Mutating a minibinder against a Bilophila DNA transposition protein

The target, a DNA transposition protein from Bilophila or possibly one domain of it: MSDARLPRNARDIIDRLGPAVTLRLIRALGGTTIPVPMRLTPVGEARYRRLCDMIGEDTAKALCREYAGTNLYIPTCRQAAADERDAALIRDRDAMARAGLSEREIVTGLALKYHLSDRHVWRVLHRVPEEKTSLFPLQRQGRLL

The starting binder, 63 residues long: MSVDDIDVDKMSDEEFDEFLERSLDDPELQRALRKAVRKVKPGSRRAALLKLAAAIIAAQERQ

Co-folded model of the target and the binder:
């Protein structure tokens, strides 16, 4: 459901809840889907209370304020970190290209900045989002032809 | 200065959680966090949390 075509789930949560609350949420509940209570009924209030016990009252209040009545998937820490790193890397590439740097300079600079191999950087920069699959006919479908 | 001596694998859980959260807003702790990513036990939960915090910090620097 949440995929490369949509903004990363961690980013959406960070935008709504801020980085500290999001970090607490991922730390406590990463990899789960949370039915966020609306707190309109005794059952909803009991669910809220259990949420407070799990993630702290400040975090639970923020979650309910922004997401009441939804089923919110909380990304795993590893996936969220990789997604955020890769997004930042791509944005840096675009800025470096606008500044006139060559592809070789960009790959080298990003590899140093993000502590990745140049092969890994290259792979991230040339990864095609699922919605932009028009580039795939050459490589994968060539085996079928 | 003393942040260069931080060993996140030896912190209590409470110390680690506070370190992570304070790093979001403190440039000196951000330097320590980037060093800690290199030193932390690979594949550990703390390694994943440090990498997430580092990615969040990098995203903030662009805004």
């Amino acid at each position: 459901m949440s995929d490369a075509r949509l903004p990363r789930n961690a980013r959406d949560i960070i935008d709504r809840l801020g980085p500290a609350v999001t970090l607490r949420l991922i730390r406590a509940l990463g990899g789960t889907t949370i039915p966020v209570p609306m707190r309109l009924t005794p059952v909803g209030e009991a669910r809220y209370r259990r949420l407070c016990d799990m993630i702290g009252e400040d975090t639970a209040k923020a979650l309910c304020r922004e997401y009441a009545g939804t089923n919110l998937y909380i990304p795993t820490c590893r996936q969220a970190a990789a997604d955020e790193r890769d997004a930042a890397l791509i944005r840096d590439r675009d800025a470096m290209a606008r500044a006139g740097l060559s592809e070789r300079e960009i790959v080298t600079g990003l590899a140093l900045k993000y502590h990745l191999s140049d092969r890994h950087v290259w792979r991230v920069l040339h990864r095609v989002p699922e919605e932009k699959t028009s580039l795939f006919p050459l490589q994968r479908q060539g085996r079928l032809l | 200065m003393s942040v260069d001596d931080i060993d996140v694998d030896k912190m209590s859980d409470e110390e680690f959680d506070e370190f992570l959260e304070r790093s979001l807003d403190d440039p000196e702790l951000q330097r320590a966090l980037r060093k800690a990513v290199r030193k932390v036990k690979p594949g550990s939960r703390r390694a994943a949390l440090l990498k997430l915090a580092a990615a969040i910090i990098a995203a903030q620097e662009r805004q």

The site is mostly helical, with a nonpolar patch bordered by charged side chains. From binder helix 1, Leu20 and Leu24 cover target Pro19, Ala20 and Leu23, while Asp17 and Glu21 face target Arg24 and Arg27. From binder helix 3, Leu49, Leu52 and Ile56 lie along a surface that includes target Ile14, Leu23, Ile26 and Cys77. All structures and binding outcomes here come from computation, and none has been measured.

Each step mutates the incumbent, the best design so far, and its mutations are dropped unless stated otherwise. Target residues are always labelled as such, and the rest belong to the binder.

Step 1 is Arg62Val, near the end of helix 3. The arginine forms a salt bridge with target Asp92 and hydrogen bonds to the backbone of target Ala88 and Arg91, close to the latter's positive charge. Predicted binding holds. The pose shifts, and valine finds no lasting partner. Relief of charge repulsion may offset the lost bonds, or they may contribute little.

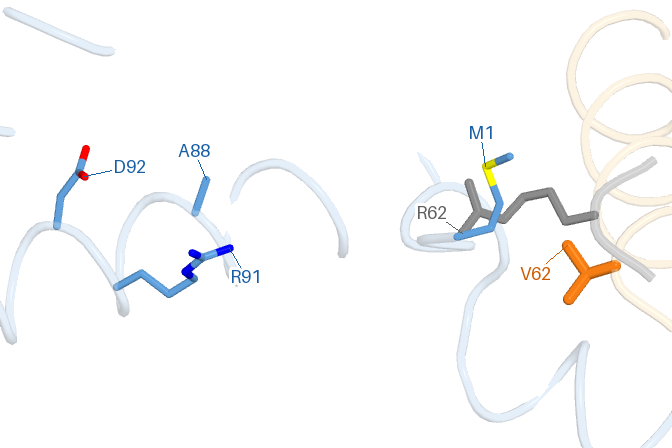
Arg62Val near target Ala88, Arg91 and Asp92, with the old side chain gray, the new one orange and target residues blue. Only one of the repeated predictions is pictured each time, with dashes for its possible hydrogen bonds; the text goes by what most predictions agree on, which may be fewer bonds.

Step 2, Leu20Val, shortens a helix 1 side chain that rests on target Leu23. Per the model, it probably does not alter affinity. Valine reaches the same leucine in a shifted pose, and Ala55 picks up target Arg5, so a smaller nonpolar group seems sufficient here.

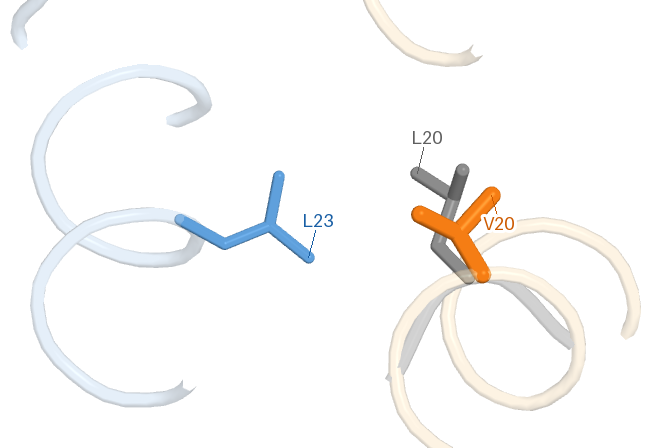
Leu20Val beside target Leu23, with the old binder overlaid on the new pose.

Step 3 is Ala59Tyr in helix 3, where the alanine only grazes target Glu84 and Arg91. This binder is a far stronger predicted hit and becomes the incumbent. In a shifted pose, tyrosine lies against target Leu6, Arg11, Ile14 and Asp15 and hydrogen bonds to that aspartate, while Leu24 and Ile56 gain contact with target Leu23. The ring probably buries nonpolar surface beyond alanine's reach, with its hydroxyl suiting the polar rim.

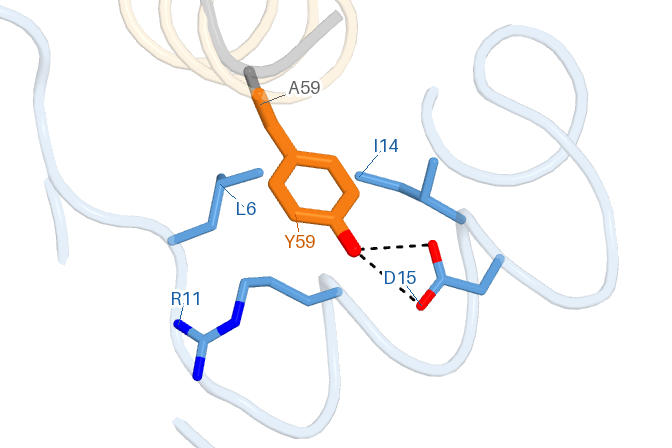
Ala59Tyr among target Leu6, Arg11, Ile14 and Asp15, with the old binder overlaid on the new pose.

Step 4 combines Glu18Asp in helix 1 with Ala48Glu and Gln60Met in helix 3. Glu18 has no regular partner, Ala48 brushes target Cys77 and Ala81, and Gln60 leans on target Pro19. Modelled binding stays about level. Asp18 remains uninvolved, Glu48 just reaches target Cys77 and Arg78, and Met60 keeps the proline contact, so the interface apparently gains little.

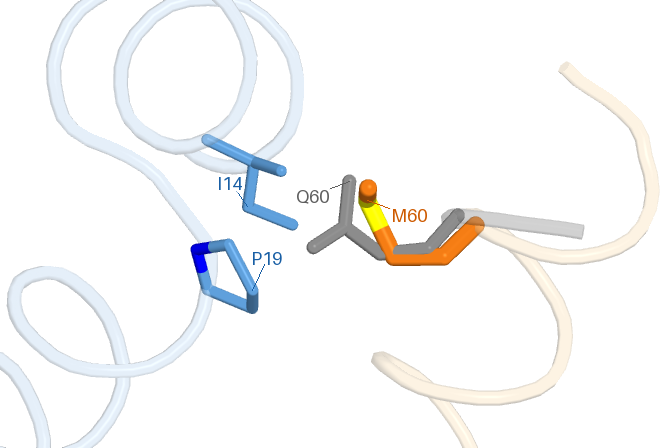
Gln60Met near target Ile14 and Pro19, with the old binder overlaid on the new pose.

Step 5 takes Ala48Glu alone, replacing the methyl group that skims target Cys77 and Ala81. The model suggests no real change in affinity. The pose moves, Glu48 forms a salt bridge with target Arg78, and Leu52 gains target Ala80. The ion pair may only just repay the cost of taking its charges away from water.

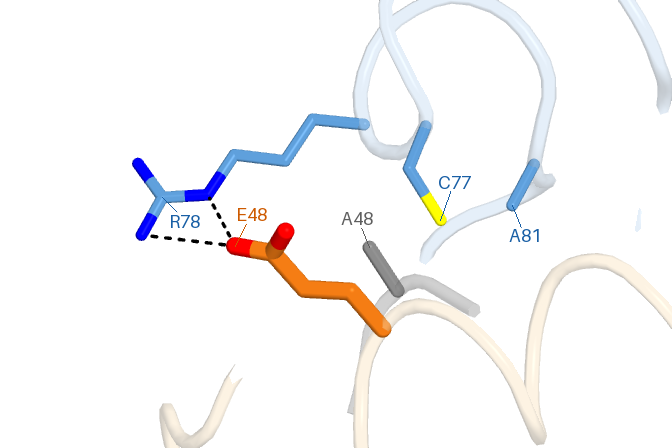
Ala48Glu with target Cys77, Arg78 and Ala81.

Step 6 isolates Gln60Met, at the glutamine lying against target Pro19. The result is a predicted hit comparable to the incumbent. Methionine meets the same ring and adds no partner, which suggests that this contact does not depend on the amide.

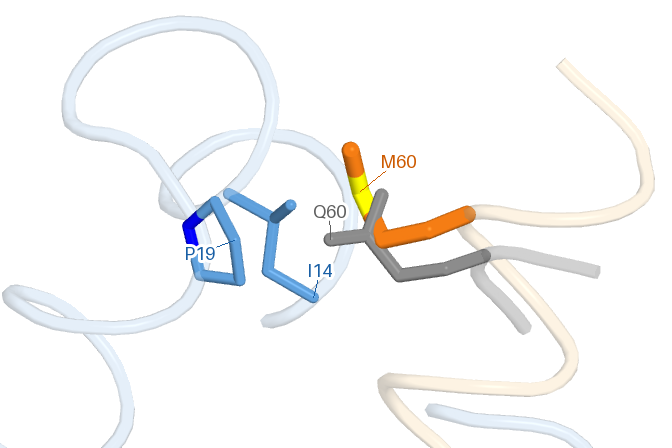
Gln60Met beside target Ile14 and Pro19.

Step 7 makes Glu21Asp, Ala55Met and Ala58Arg. Glu21 pairs with target Arg24 and Arg27; in helix 3, Ala55 now sits against target Leu6 and Ala58 has no consistent contact. Computed binding is about unchanged. Asp21 keeps both salt bridges but no longer lies along target Arg24. Met55 spreads over target Ala4, Leu6 and Ala80, Ile56 gains target Leu6, and Arg58 grazes target Asp3, Ala4 and Glu84. Small gains and losses may cancel, though this step cannot separate them.

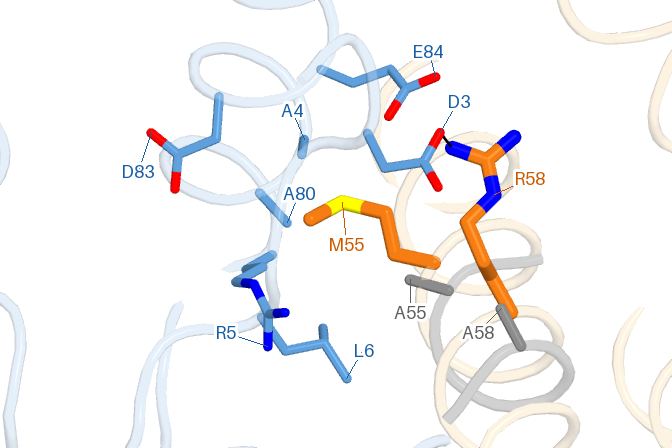
Ala55Met and Ala58Arg near target Asp3, Ala4, Leu6, Ala80 and Glu84.

Step 8, Ala48Gln, puts a neutral amide where alanine brushes target Cys77 and Ala81. According to the model, affinity probably stays as it is. The pose shifts, and glutamine makes only glancing contact with target Cys77 and Arg78. Together with step 5, this suggests a tolerant position at the interface edge.

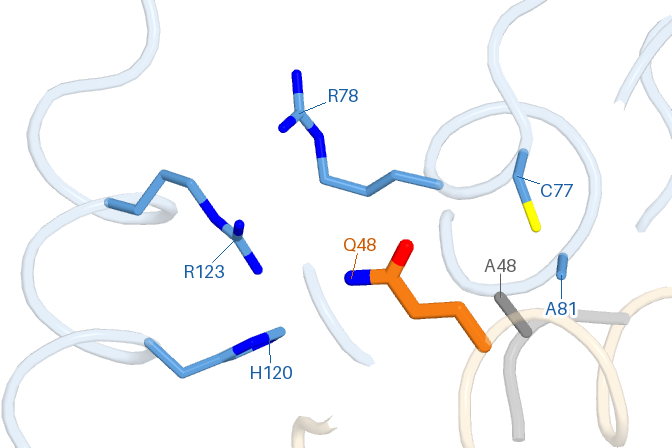
Ala48Gln near target Cys77, Arg78 and Ala81.

Step 9 is Gln60Val, replacing the glutamine on target Pro19 with a short, branched side chain. This binder is predicted to match the incumbent. Valine preserves the contact, and Lys51 settles against target Glu84. The proline appears to accept neighbours of quite different shapes.

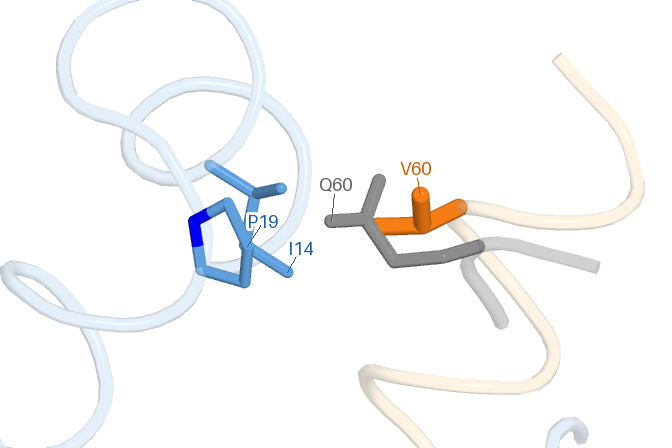
Gln60Val beside target Ile14 and Pro19.

Step 10 is Leu20Ile, at a leucine that only lightly meets target Leu23 in the incumbent. Binding is expected to hold. Isoleucine sits more fully against that residue, and Lys51 again reaches target Glu84. As with valine earlier, the exact branching at position 20 seems to matter little.

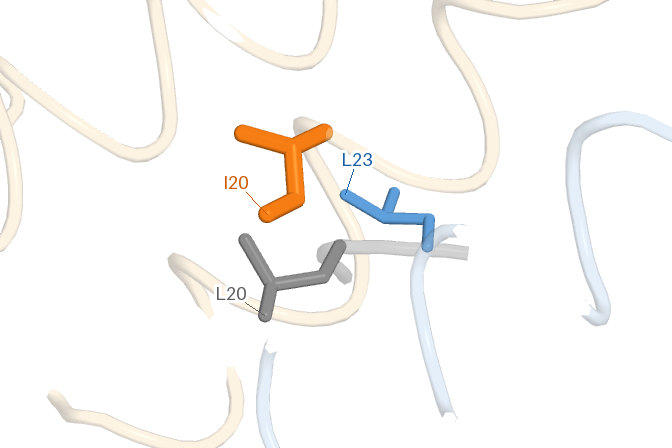
Leu20Ile beside target Leu23.

Step 11 combines Asp17Glu, Tyr59Gln and Arg62Lys. Asp17 pairs with target Arg27, Tyr59 covers target Leu6, Arg11, Ile14 and Asp15, and Arg62 has no stable partner in this pose. Per the model, affinity falls sharply. Glu17 keeps its salt bridge and Lys62 stays free, but Gln59 merely skims target Leu6 and Arg11, without the hydrogen bond to target Asp15. Glu21 also loses its bridge to target Arg27. Given step 3, removal of the tyrosine is the likeliest cause, although it is not isolated here.

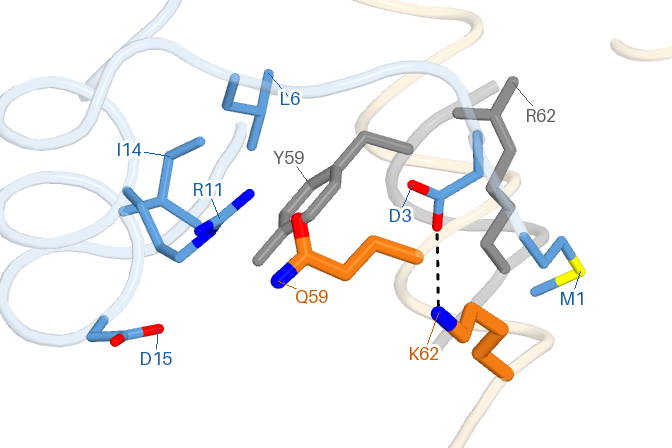
Tyr59Gln and Arg62Lys with target Leu6, Arg11, Ile14 and Asp15.

Step 12 makes Asp5Asn, Ala54Leu and Gln60Met. Asp5 lies in a loop outside the interface, Ala54 in helix 3 just reaches target Asp3, and Gln60 rests on target Pro19. The predicted hit is on a par with the incumbent. Neither Asn5 nor Leu54 engages the target, and Met60 stays on the proline. Extra nonpolar bulk presumably offers little without a surface to cover.

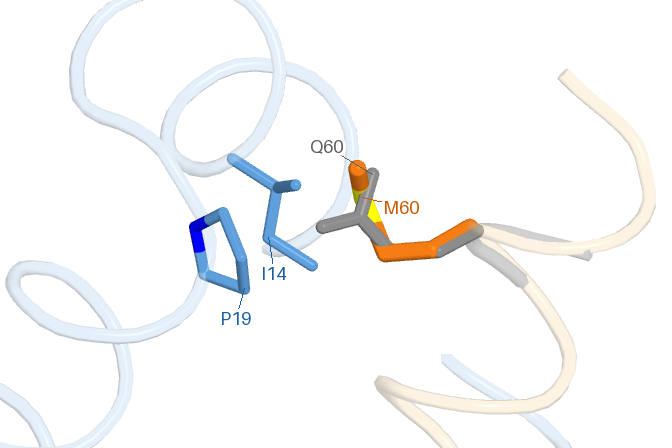
Gln60Met with target Ile14 and Pro19, the old binder superposed on the new pose.

Step 13 combines Asp17Asn, Ala48Glu and Lys51Asn. Asp17 forms a salt bridge with target Arg27; in helix 3, Ala48 brushes target Cys77 and Ala81, and Lys51 grazes target Glu84. Predicted binding improves, and all three mutations join Tyr59 in the new incumbent.

Asn17 stays against target Arg27 without the salt bridge, and Glu48 pairs with target Arg78. Asn51 fits against target Ala81, Glu84 and Arg85, hydrogen bonding to that arginine's backbone. As the pose shifts, Ala54 and Ala55 meet target Glu84 and Arg62 bonds to the backbone of target Ala4, while Tyr59 loses packing with target Asp15 but keeps its hydrogen bond. A short amide at 51 may let helix 3 seat more closely. Ala48Glu alone made no clear difference, however, and the others are untested singly, so credit belongs to the combination.

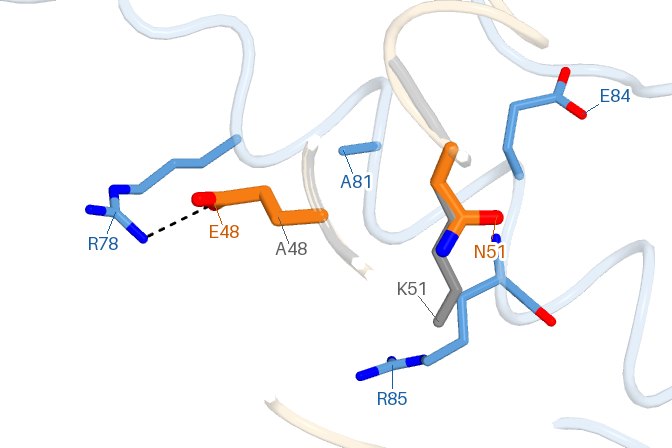
Lys51Asn and Ala48Glu with target Arg78, Ala81, Glu84 and Arg85, the old binder superposed on the new pose.

Step 14 applies Gln60Met to this incumbent, whose glutamine still touches target Pro19. The model indicates that affinity is probably unaffected. Methionine keeps that contact, while Glu48 loses its packing against target Arg78. Position 60 looks permissive in this background too.

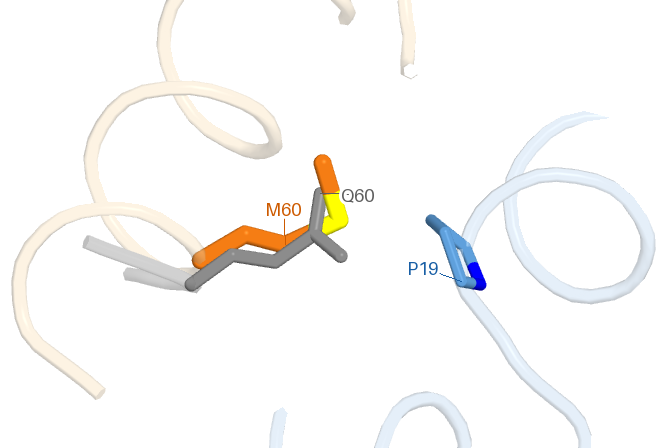
Gln60Met beside target Pro19.

Step 15 is Glu21Ser in helix 1. The glutamate lies along target Arg24 and forms salt bridges with it and with target Arg27. This binder is a weaker predicted hit than the incumbent. Serine scarcely reaches target Arg24, and both bridges disappear. Elsewhere, Arg38 meets target Lys113, Arg34 nears the like charge of target Arg91, Pro42 leaves target Tyr114, and Ala55 leaves target Glu84. Since aspartate was tolerated within step 7, charge probably matters more here than full length.

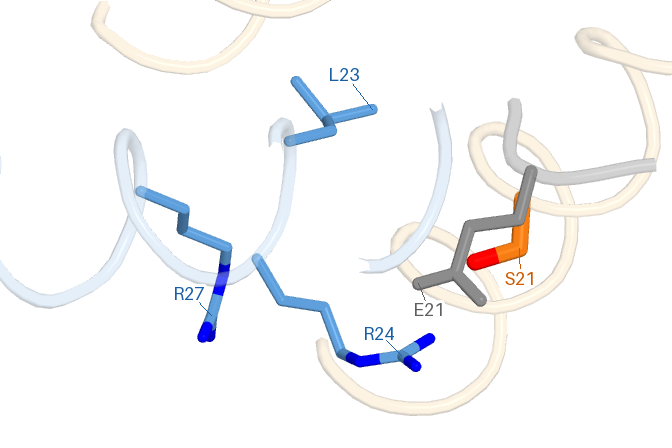
Glu21Ser with target Leu23, Arg24 and Arg27.

Step 16, Leu24Trp, enlarges the helix 1 residue covering target Pro19, Ala20 and Leu23. Modelled binding worsens. Tryptophan touches the same residues, but the pose shifts. Helix 3 gains contacts with target Cys77 and Ala80, while Glu21 loses its packing with target Arg24 and its bridge to target Arg27, and Pro42 leaves target Tyr114. The bulky ring may push helix 1 out of its preferred position.

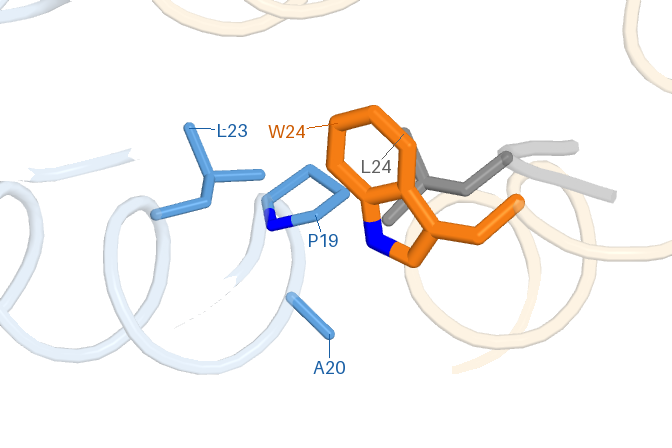
Leu24Trp over target Pro19, Ala20 and Leu23, with the old binder overlaid on the new pose.

Step 17 makes Leu24Gln, Arg38Lys and Ala55Arg. Leu24 covers target Pro19, Ala20 and Leu23, Arg38 in helix 2 pairs with target Asp92, and Ala55 touches target Leu6 and Glu84. Per the model, the set probably lowers affinity. Gln24 loses target Ala20, and Lys38 loses the salt bridge. Arg55 hydrogen bonds to the backbone of target Asp3, Arg5 and Ala81, but in the shifted pose Asn51 parts from target Ala81 and Glu84. A polar group on the nonpolar patch, the missing ion pair or crowding at 55 could each be responsible.

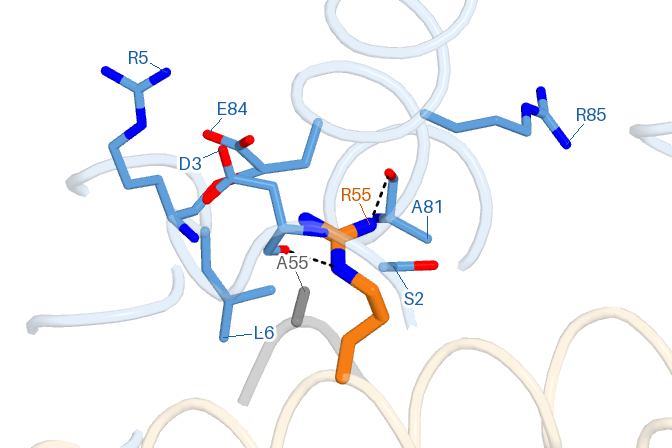
Ala55Arg among target Asp3, Arg5, Leu6, Ala81 and Glu84.

Step 18 is Arg62Ser, at the arginine now bonded to the backbone of target Ala4. This binder is a comparable predicted hit, so the incumbent stays. In a shifted pose, serine touches target Ala88 and hydrogen bonds with target Arg91. Helix 3 gains contacts with target Cys77 and Ala80, while Asn51 loses target Ala81 and Glu84 and Pro42 loses target Tyr114. The exchange appears roughly even.

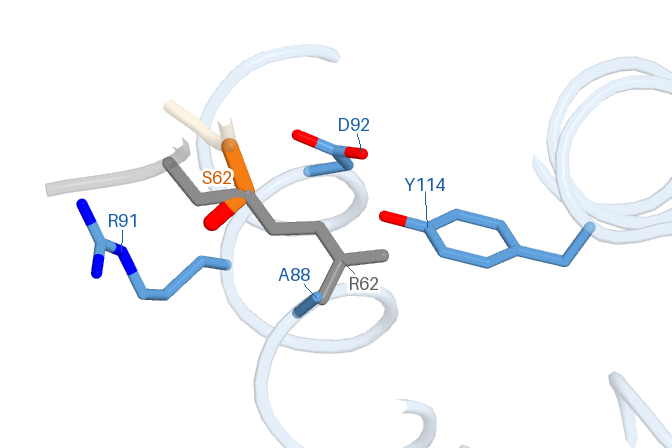
Arg62Ser near target Ala88, Arg91, Asp92 and Tyr114, with the old binder overlaid on the new pose.

The best design overall carries Asp17Asn, Ala48Glu, Lys51Asn and Ala59Tyr. It is predicted to bind far better than the start, and its interface is modelled with confidence.

Its sequence: MSVDDIDVDKMSDEEFNEFLERSLDDPELQRALRKAVRKVKPGSRRAELLNLAAAIIAYQERQ

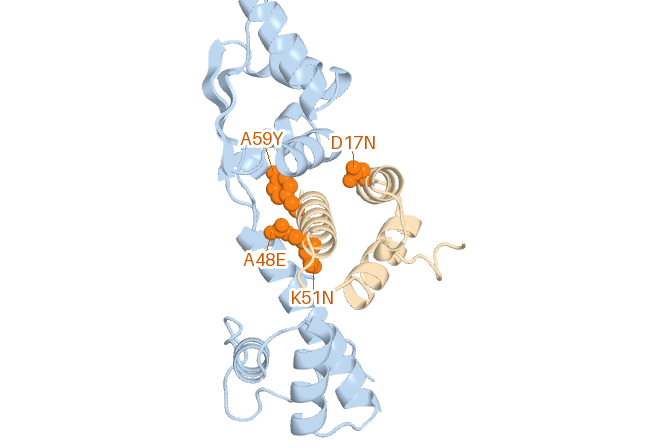
The final complex, with the target pale blue, the binder pale orange and side chains that differ from the start as orange spheres.

Against this target, the predictions most clearly favor tyrosine at binder position 59, with its ring against target Leu6, Arg11 and Ile14 and a hydrogen bond to target Asp15. They also favor an acid at 21, facing target Arg24 and Arg27, and a medium nonpolar side chain such as leucine at 24. Leu49, Leu52 and Ile56 complete the modelled core, though no step tests them. Asn17, Glu48 and Asn51 are favored as a set, placing polar groups beside target Arg27, Arg78 and Arg85.

Positions 20, 60 and 62 accept the single substitutions tried without clear predicted gain, as does 48 on its own. The predictions argue against giving up the ring at 59, trading the acid at 21 for serine, or putting tryptophan at 24. With less certainty about the cause, they also disfavor Gln24, Lys38 and Arg55 together. Added contacts often leave predicted binding no better, so each is best weighed against what it displaces.